# One nanobody at a tryptophan-centred site on a bacterial methyltransferase

A tryptophan on the target, flanked by acidic residues, forms the centre of the site studied here. The target was a cysteine methyltransferase from Thermotogae, possibly one domain of the full protein, and the binder was a nanobody of 125 residues. Structures and binding changes alike were computed, the latter from how a structure prediction model rated each variant's interface; nothing was measured. Residues are numbered sequentially along each chain, not by an antibody scheme.

Target sequence: MGGKSSLYKRIYETVRRVPRGKVATYGQIANIVGCTPRMVGFALAALKADDVPWHRIVNSKGTISLKDSDWGVIQRQMLEDEGIEFNEKKIDLARFGWQGDEY

Starting binder sequence: QVQLVESGGGVVQTGDSLMLSCTVSGHTPGANAMGWFRQTPRKQREFVAAIFVITGTTIYGNSVKGRFTVSRDNAKNMVYLRMNSLKPEDTAVYFCAVLQGIPGYSGGGGPEDYWGQGTQVTVSS

The tryptophan is target W71. In the starting model it was contacted by binder N32 and A33 from CDR1, F52 from CDR2, and L99 and P103 from CDR3, while the backbones of Q100 and G101 hydrogen-bonded to it. Framework residue F47 lay against target V73, I74 and Q77, and I59 against Q77 and M78. Charge pairs joined binder R45 to target D70 and binder K65 to target D81. Each step below altered the parent sequence, meaning the best design up to that point.

## 1. Q100N and Y105I

Both mutations lay in CDR3, and together they were predicted to leave binding about unchanged; the parent sequence was kept. Q100 had met target W71 through a backbone hydrogen bond, and N100 did the same. Y105 had packed against target G41 and F42, whereas I105 packed against Y26 and G41. The likely reason for the tie is that one contact did not depend on the side chain and the other exchanged one greasy surface for another.

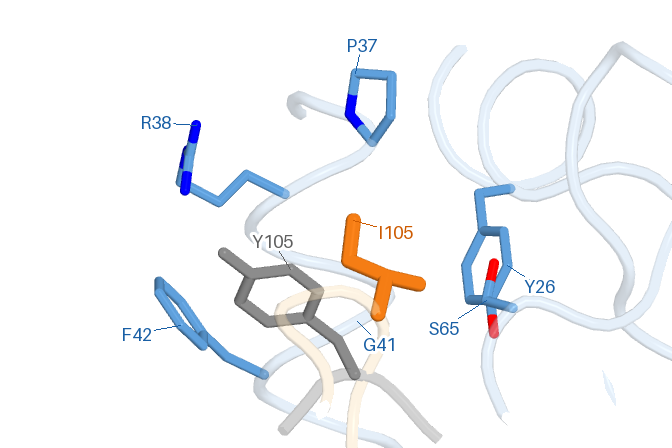
Close-up of Y105I, with the old side chain in gray, the new one in orange and target residues, including Y26, G41 and F42, in blue. The close-ups each come from a single predicted structure, whose polar contacts are dashed; the text follows the consensus of the predictions, so the two can differ.

## 2. G104P

This CDR3 mutation was predicted to neither strengthen nor weaken binding noticeably, and the parent sequence stayed in place. G104 had made only marginal contact with target Y26 and L66. P104 gained a backbone hydrogen bond to Y26 and packed against Y26, L44 and L66. The contacts do not explain why these additions brought no predicted benefit.

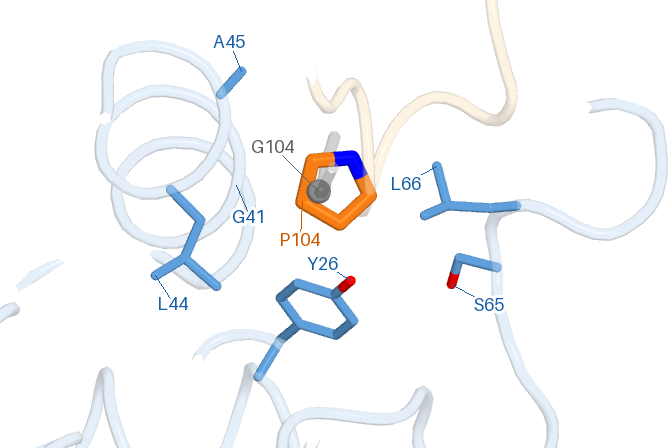
Close-up of G104P near target residues Y26, L44 and L66.

## 3. P103S

With P103S, also in CDR3, the complex was predicted to be about as stable as before, so the parent sequence was retained. P103 had packed against target W54 and W71. The smaller, polar S103 only grazed L66, S69 and W71. Losing that packing might have been expected to cost something; perhaps neighbouring hydrophobic residues covered the tryptophans well enough.

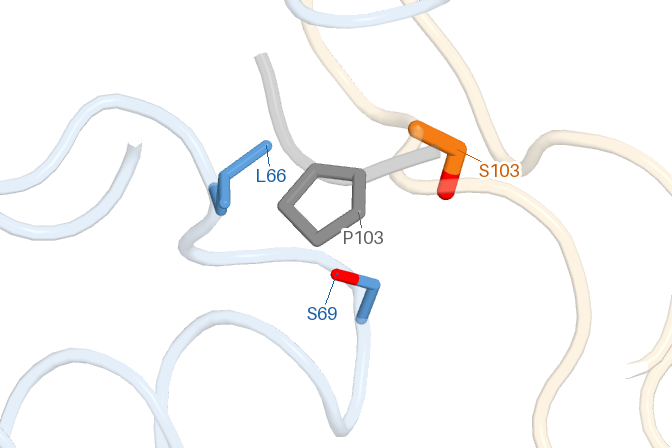
Close-up of P103S, with the old binder laid onto the new pose, near target residues L66 and S69.

## 4. Y105R

Replacing the CDR3 tyrosine with arginine was predicted to make no real difference to binding, and the parent sequence did not change. Y105 had rested on target G41 and F42; R105 made only slight contact with Y26 and S65. The arginine found no acidic partner here, yet the loss of the aromatic ring carried no predicted penalty. In this parent, then, the tyrosine's contacts seem to have mattered little.

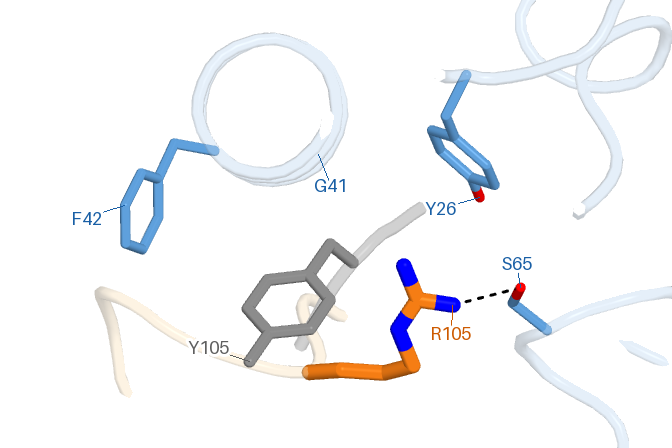
Close-up of Y105R near target residues Y26, G41, F42 and S65.

## 5. L99R, G101I and Y105I

These three CDR3 mutations, made together, were predicted to weaken binding, and the parent sequence was kept. Before the change, L99 packed against target W71, the backbone of G101 hydrogen-bonded to W71, and Y105 touched G41 and F42. The variant's new positions were too uncertain for its contacts to be read. Y105I had been tolerated beside Q100N, so suspicion falls on the other two; a charged arginine in place of a greasy leucine is one plausible cause, but the step did not separate them.

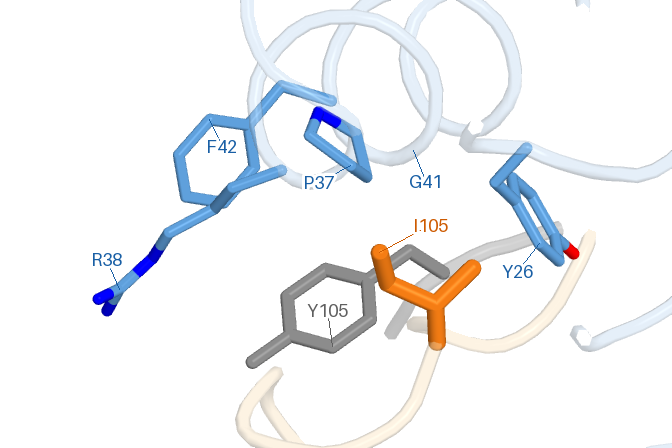
Close-up of Y105I near target residues Y26, P37, R38, G41 and F42.

## 6. T57R

This single mutation in CDR2 was predicted to strengthen binding, and R57 was carried forward into the parent sequence. T57 had made no lasting contact with the target. R57 formed a salt bridge with target D50, an acidic residue already touched by binder F52 and T55. Because nothing else was altered, the predicted gain belongs to this mutation, and the new pairing of opposite charges probably accounts for it.

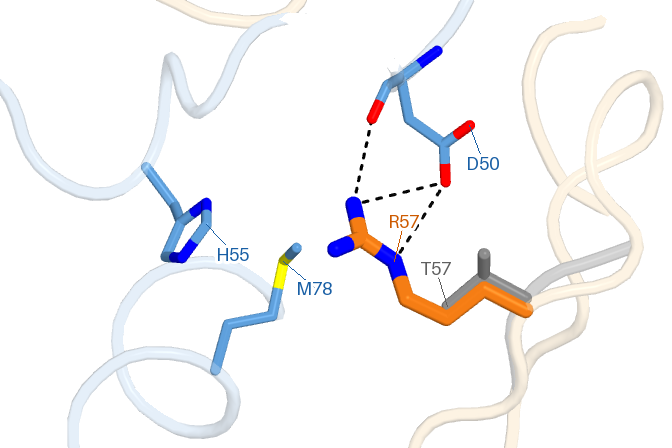
Close-up of T57R near target residues D50, H55 and M78.

## 7. P103S and D113N

The pair of CDR3 mutations was predicted to stabilize the complex, and both entered the parent sequence. P103, which packed against target W54 in this parent, gave way to S103, which packed against A45. D113 had sat close to target D70, two negative charges side by side; N113 instead hydrogen-bonded to D68. Elsewhere, the side chain of binder N32 gained a hydrogen bond to the backbone of L47. Removing the like-charge clash is a likely contributor, especially as P103S alone had been neutral in step 3, but that test used an earlier parent.

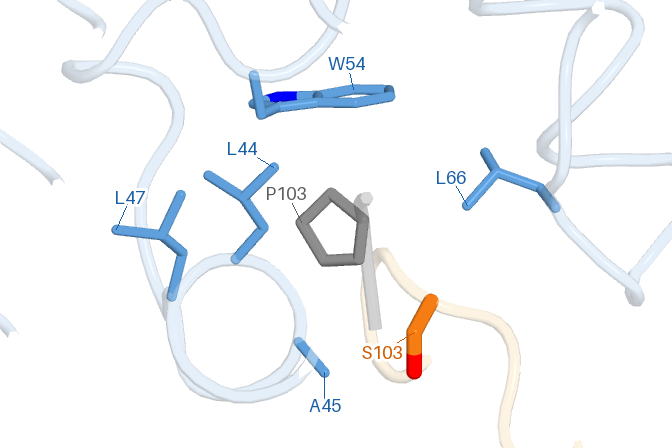
Close-up of P103S near target residues L44, A45, L47, W54 and L66.

## 8. F52Y and I59L

F52Y in CDR2 and I59L at its edge were together predicted to make the binder bind far worse, so the parent sequence stood. F52 had packed against target D50, W54, W71 and M78, and I59 against Q77 and M78. No dependable placement emerged for Y52 or L59. Both changes look mild on paper. One possibility is that tyrosine's added hydroxyl did not suit a greasy pocket, though the I59L share cannot be separated.

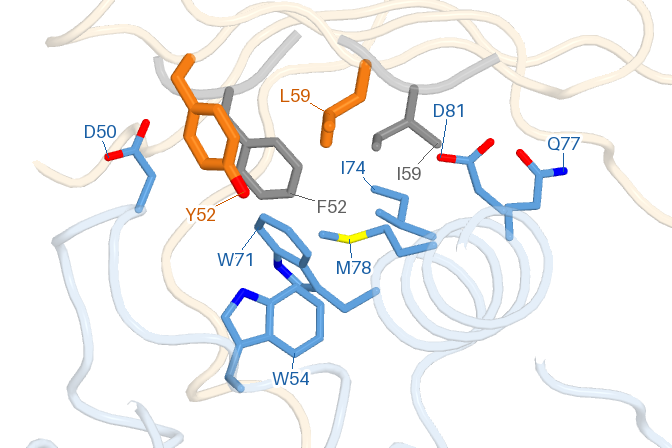
Close-up of F52Y and I59L near target residues D50, W54, W71, Q77 and M78.

## 9. T55S

The CDR2 mutation T55S was predicted to bind about as well as the parent sequence, which was kept. T55 had packed against target D50. S55 held the same residue through hydrogen bonds from both its backbone and its side chain, while neighbouring I54 lost its packing against A49. Serine keeps threonine's hydroxyl but lacks its methyl group, so a small trade of greasy contact for polar contact may explain the even result.

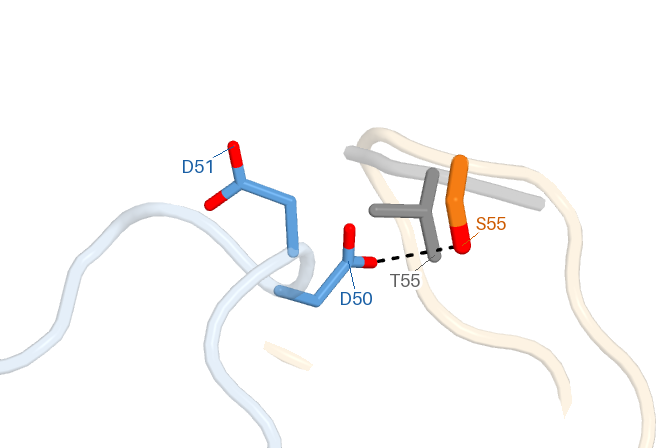
Close-up of T55S near target residues D50 and D51.

## 10. F52N and Y105L

Combining F52N in CDR2 with Y105L in CDR3 was predicted to destabilize the complex severely, and neither was carried forward. F52 had spanned target D50, W54, W71 and M78, whereas Y105 made only light contact with A45 in this parent. The variant's pose was too unsure to show what replaced them. The likelier culprit is F52N, since a small polar side chain cannot replace an aromatic one between two tryptophans, but the pair was not split.

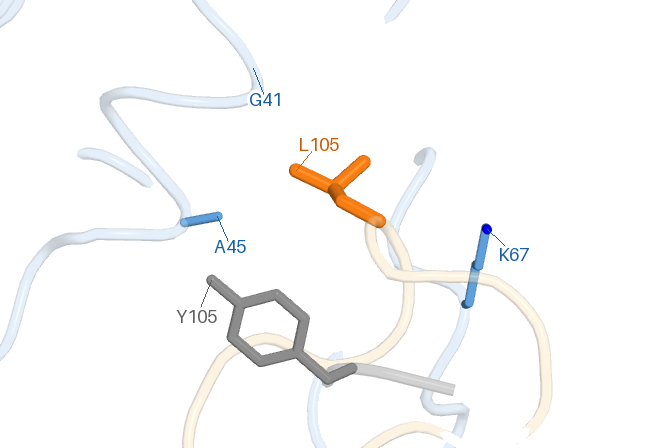
Close-up of Y105L, with the variant laid onto the earlier design's pose, near target residues G41, A45 and K67.

## 11. L99A, G101E and S106K

These three CDR3 mutations were jointly predicted to weaken binding, and the parent sequence remained. A99 still packed against target W71, but E101 lost the backbone hydrogen bond to W71 and merely brushed A45. K106 was as marginal against L66 as S106 had been against K67. Binder F37 and N113 gained contacts with W71, while N32, F52 and Q100 lost theirs. Alanine offers less greasy surface than leucine, which may have loosened the grip on W71, though no single mutation can be blamed.

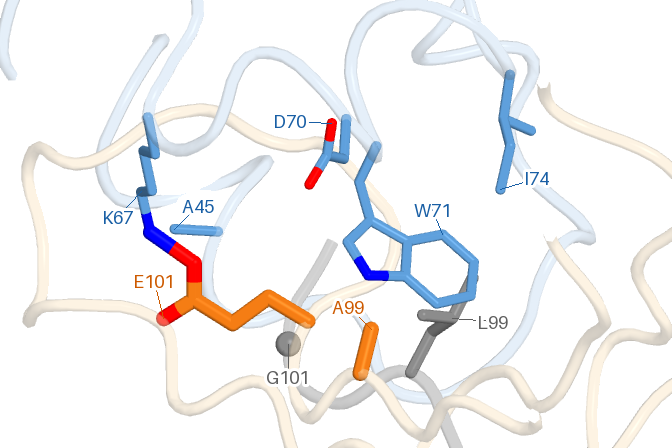
Close-up of L99A and G101E near target residues A45, K67, D70, W71 and I74.

## 12. G30D, G101L and G107S

G30D in CDR1, with G101L and G107S in CDR3, was predicted to strengthen binding, and all three joined the parent sequence. G30 had no steady contact with the target; D30 formed a salt bridge with K48. G101 gave up its backbone hydrogen bond to W71, but L101 packed against W54 and W71. Position 107 had no steady contact before or after. Y105 now also packed against L44, A45 and L66, while R45 lost its salt bridge with D70 and I102 its packing on both tryptophans. The new charge pair and the added greasy contact are both plausible sources of the gain, but their shares are unknown.

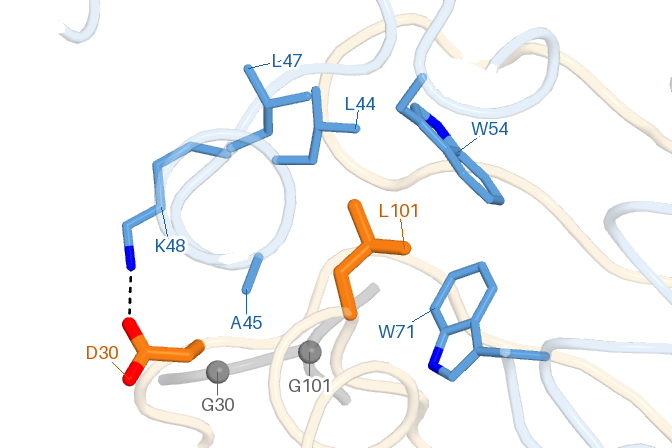
Close-up of G101L and G30D near target residues K48, W54 and W71.

## 13. L99F and Y105G

The two CDR3 mutations were predicted to bind far worse together, and the parent sequence was retained. F99 kept W71 and added packing against target D70 and I74. G105, by contrast, kept none of tyrosine's contacts with Y26, L44, A45 and L66. Binder R57 also lost its salt bridge with D50, although T55 gained a hydrogen bond there and F47 packed against Q77. The bare glycine probably contributed to the loss, but the bulkier F99 may have shifted the loop as well.

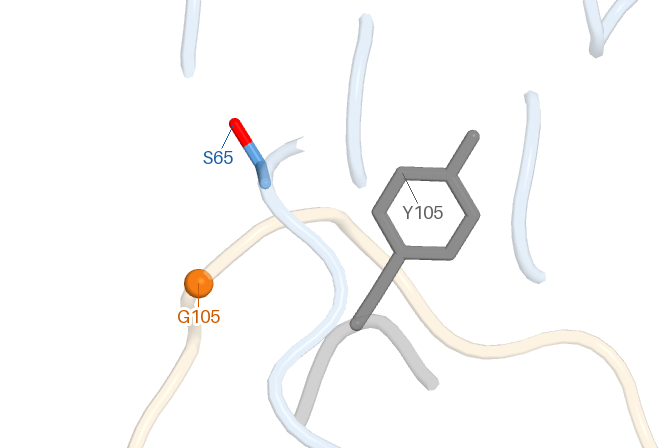
Close-up of Y105G, with the old binder laid onto the new pose, near target residue S65.

## 14. F52V and Y105N

F52V in CDR2 and Y105N in CDR3 were together predicted to weaken binding greatly; the parent sequence was unchanged. The phenylalanine had packed against D50, W54, W71 and M78, and the tyrosine against Y26, L44, A45 and L66. The model gave no reliable view of either replacement. Valine is greasy but much smaller than phenylalanine, and asparagine is polar, so both probably covered less of the target's hydrophobic surface.

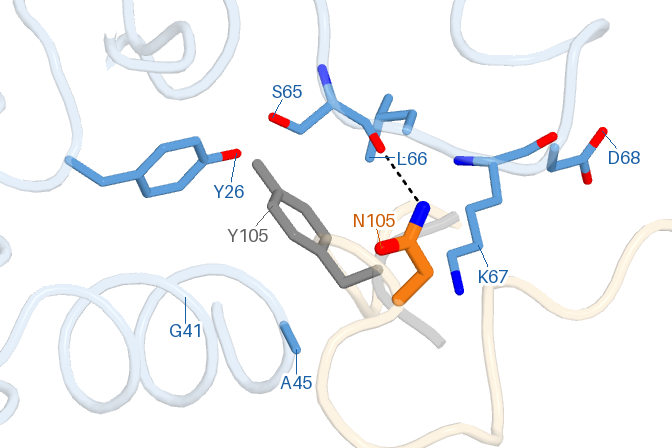
Close-up of Y105N near target residues Y26, G41, A45, S65 and L66.

## 15. F52L and L101G

This pairing, F52L in CDR2 and L101G in CDR3, was predicted to destabilize the complex by a large margin, and the parent sequence was kept. L52 held W71 but lost D50, W54 and M78. G101 regained the backbone hydrogen bond to W71 while losing leucine's packing on W54 and W71. R45 paired with D70 again, and F47 and L99 made small gains, but N32 lost its bond to L47, I54 its packing on A49, and R57 its salt bridge with D50. The shared loss of hydrophobic cover over W54 is a reasonable explanation, without showing which mutation cost more.

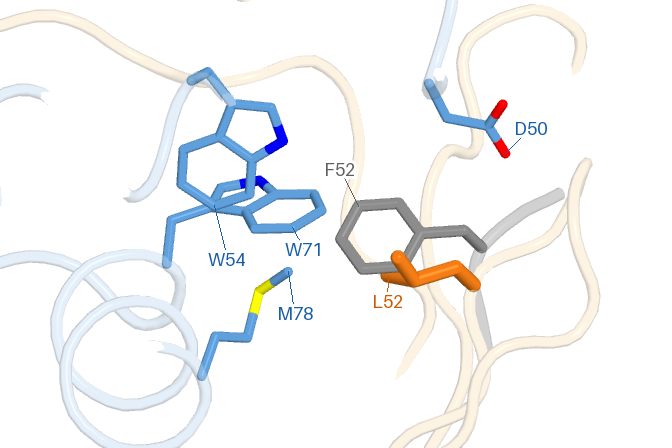
Close-up of F52L near target residues D50, W54, W71 and M78.

## 16. T55R

A single CDR2 mutation, T55R, was predicted to bind worse, so the parent sequence stood. T55 had packed against D50. R55 formed salt bridges with D50 and D51 and added a backbone hydrogen bond to D50, and binder R45 regained its pairing with D70. Yet F52 lost its contact with D50, and I54 moved off K48 and A49 onto D50. D50 already had a partner in R57, so the extra charge pairing may not have repaid the disturbed packing.

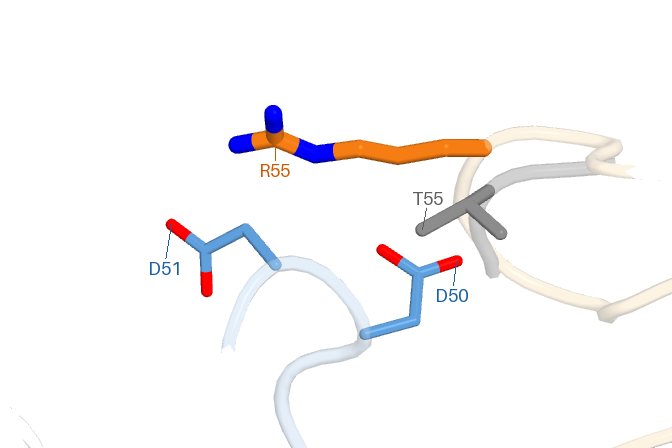
Close-up of T55R near target residues D50 and D51.

## The final design

The best design was therefore the parent sequence set in step 12. It carried T57R, P103S, D113N, G30D, G101L and G107S, and was predicted to bind far better than the starting nanobody. In its final model, N113 hydrogen-bonded to target D70.

Final binder sequence: QVQLVESGGGVVQTGDSLMLSCTVSGHTPDANAMGWFRQTPRKQREFVAAIFVITGRTIYGNSVKGRFTVSRDNAKNMVYLRMNSLKPEDTAVYFCAVLQLISGYSSGGGPENYWGQGTQVTVSS

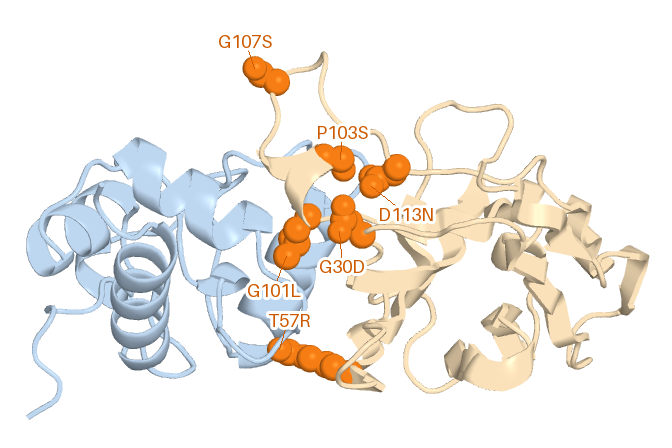
The whole final complex, with the target in pale blue, the binder in pale orange, and the side chains that differ from the start as orange spheres.

## What this target wants from a binder

The predictions favor a large, greasy surface over target W54 and W71. Binder F52 was its most consistent part: tyrosine, asparagine, valine and leucine were all tied to large predicted losses, although each came with a second mutation. Phenylalanine is therefore the side chain to keep. L99 also looks best left as leucine, since arginine, alanine and phenylalanine all appeared in weaker variants, again never alone. Leucine at position 101 belonged to an improved combination, while isoleucine and glutamate there belonged to poorer ones.

Charge is favored where it meets an opposite partner without disturbing its neighbours. The clearest case is R57 against target D50, tested alone. D30 against K48 fits the same pattern but arrived with other changes. At position 55, a small hydroxyl side chain is favored: serine matched threonine, and arginine was worse despite its new salt bridges. Near target D70, neutral N113 seems preferable to an acidic residue, though it was tested only alongside P103S.

Position 105 depended on context. Isoleucine beside Q100N, and arginine alone, were tolerated early on. Once tyrosine packed against Y26, L44, A45 and L66, variants with glycine or asparagine fared much worse, but each had a partner mutation, so keeping the tyrosine is the cautious choice. Position 100 reached W71 through its backbone, which may leave its side chain freer to vary.

What the predictions advise against is trimming or polarizing the residues that cover the tryptophans, placing acid beside D70, and adding charge at position 55 when D50 is already paired.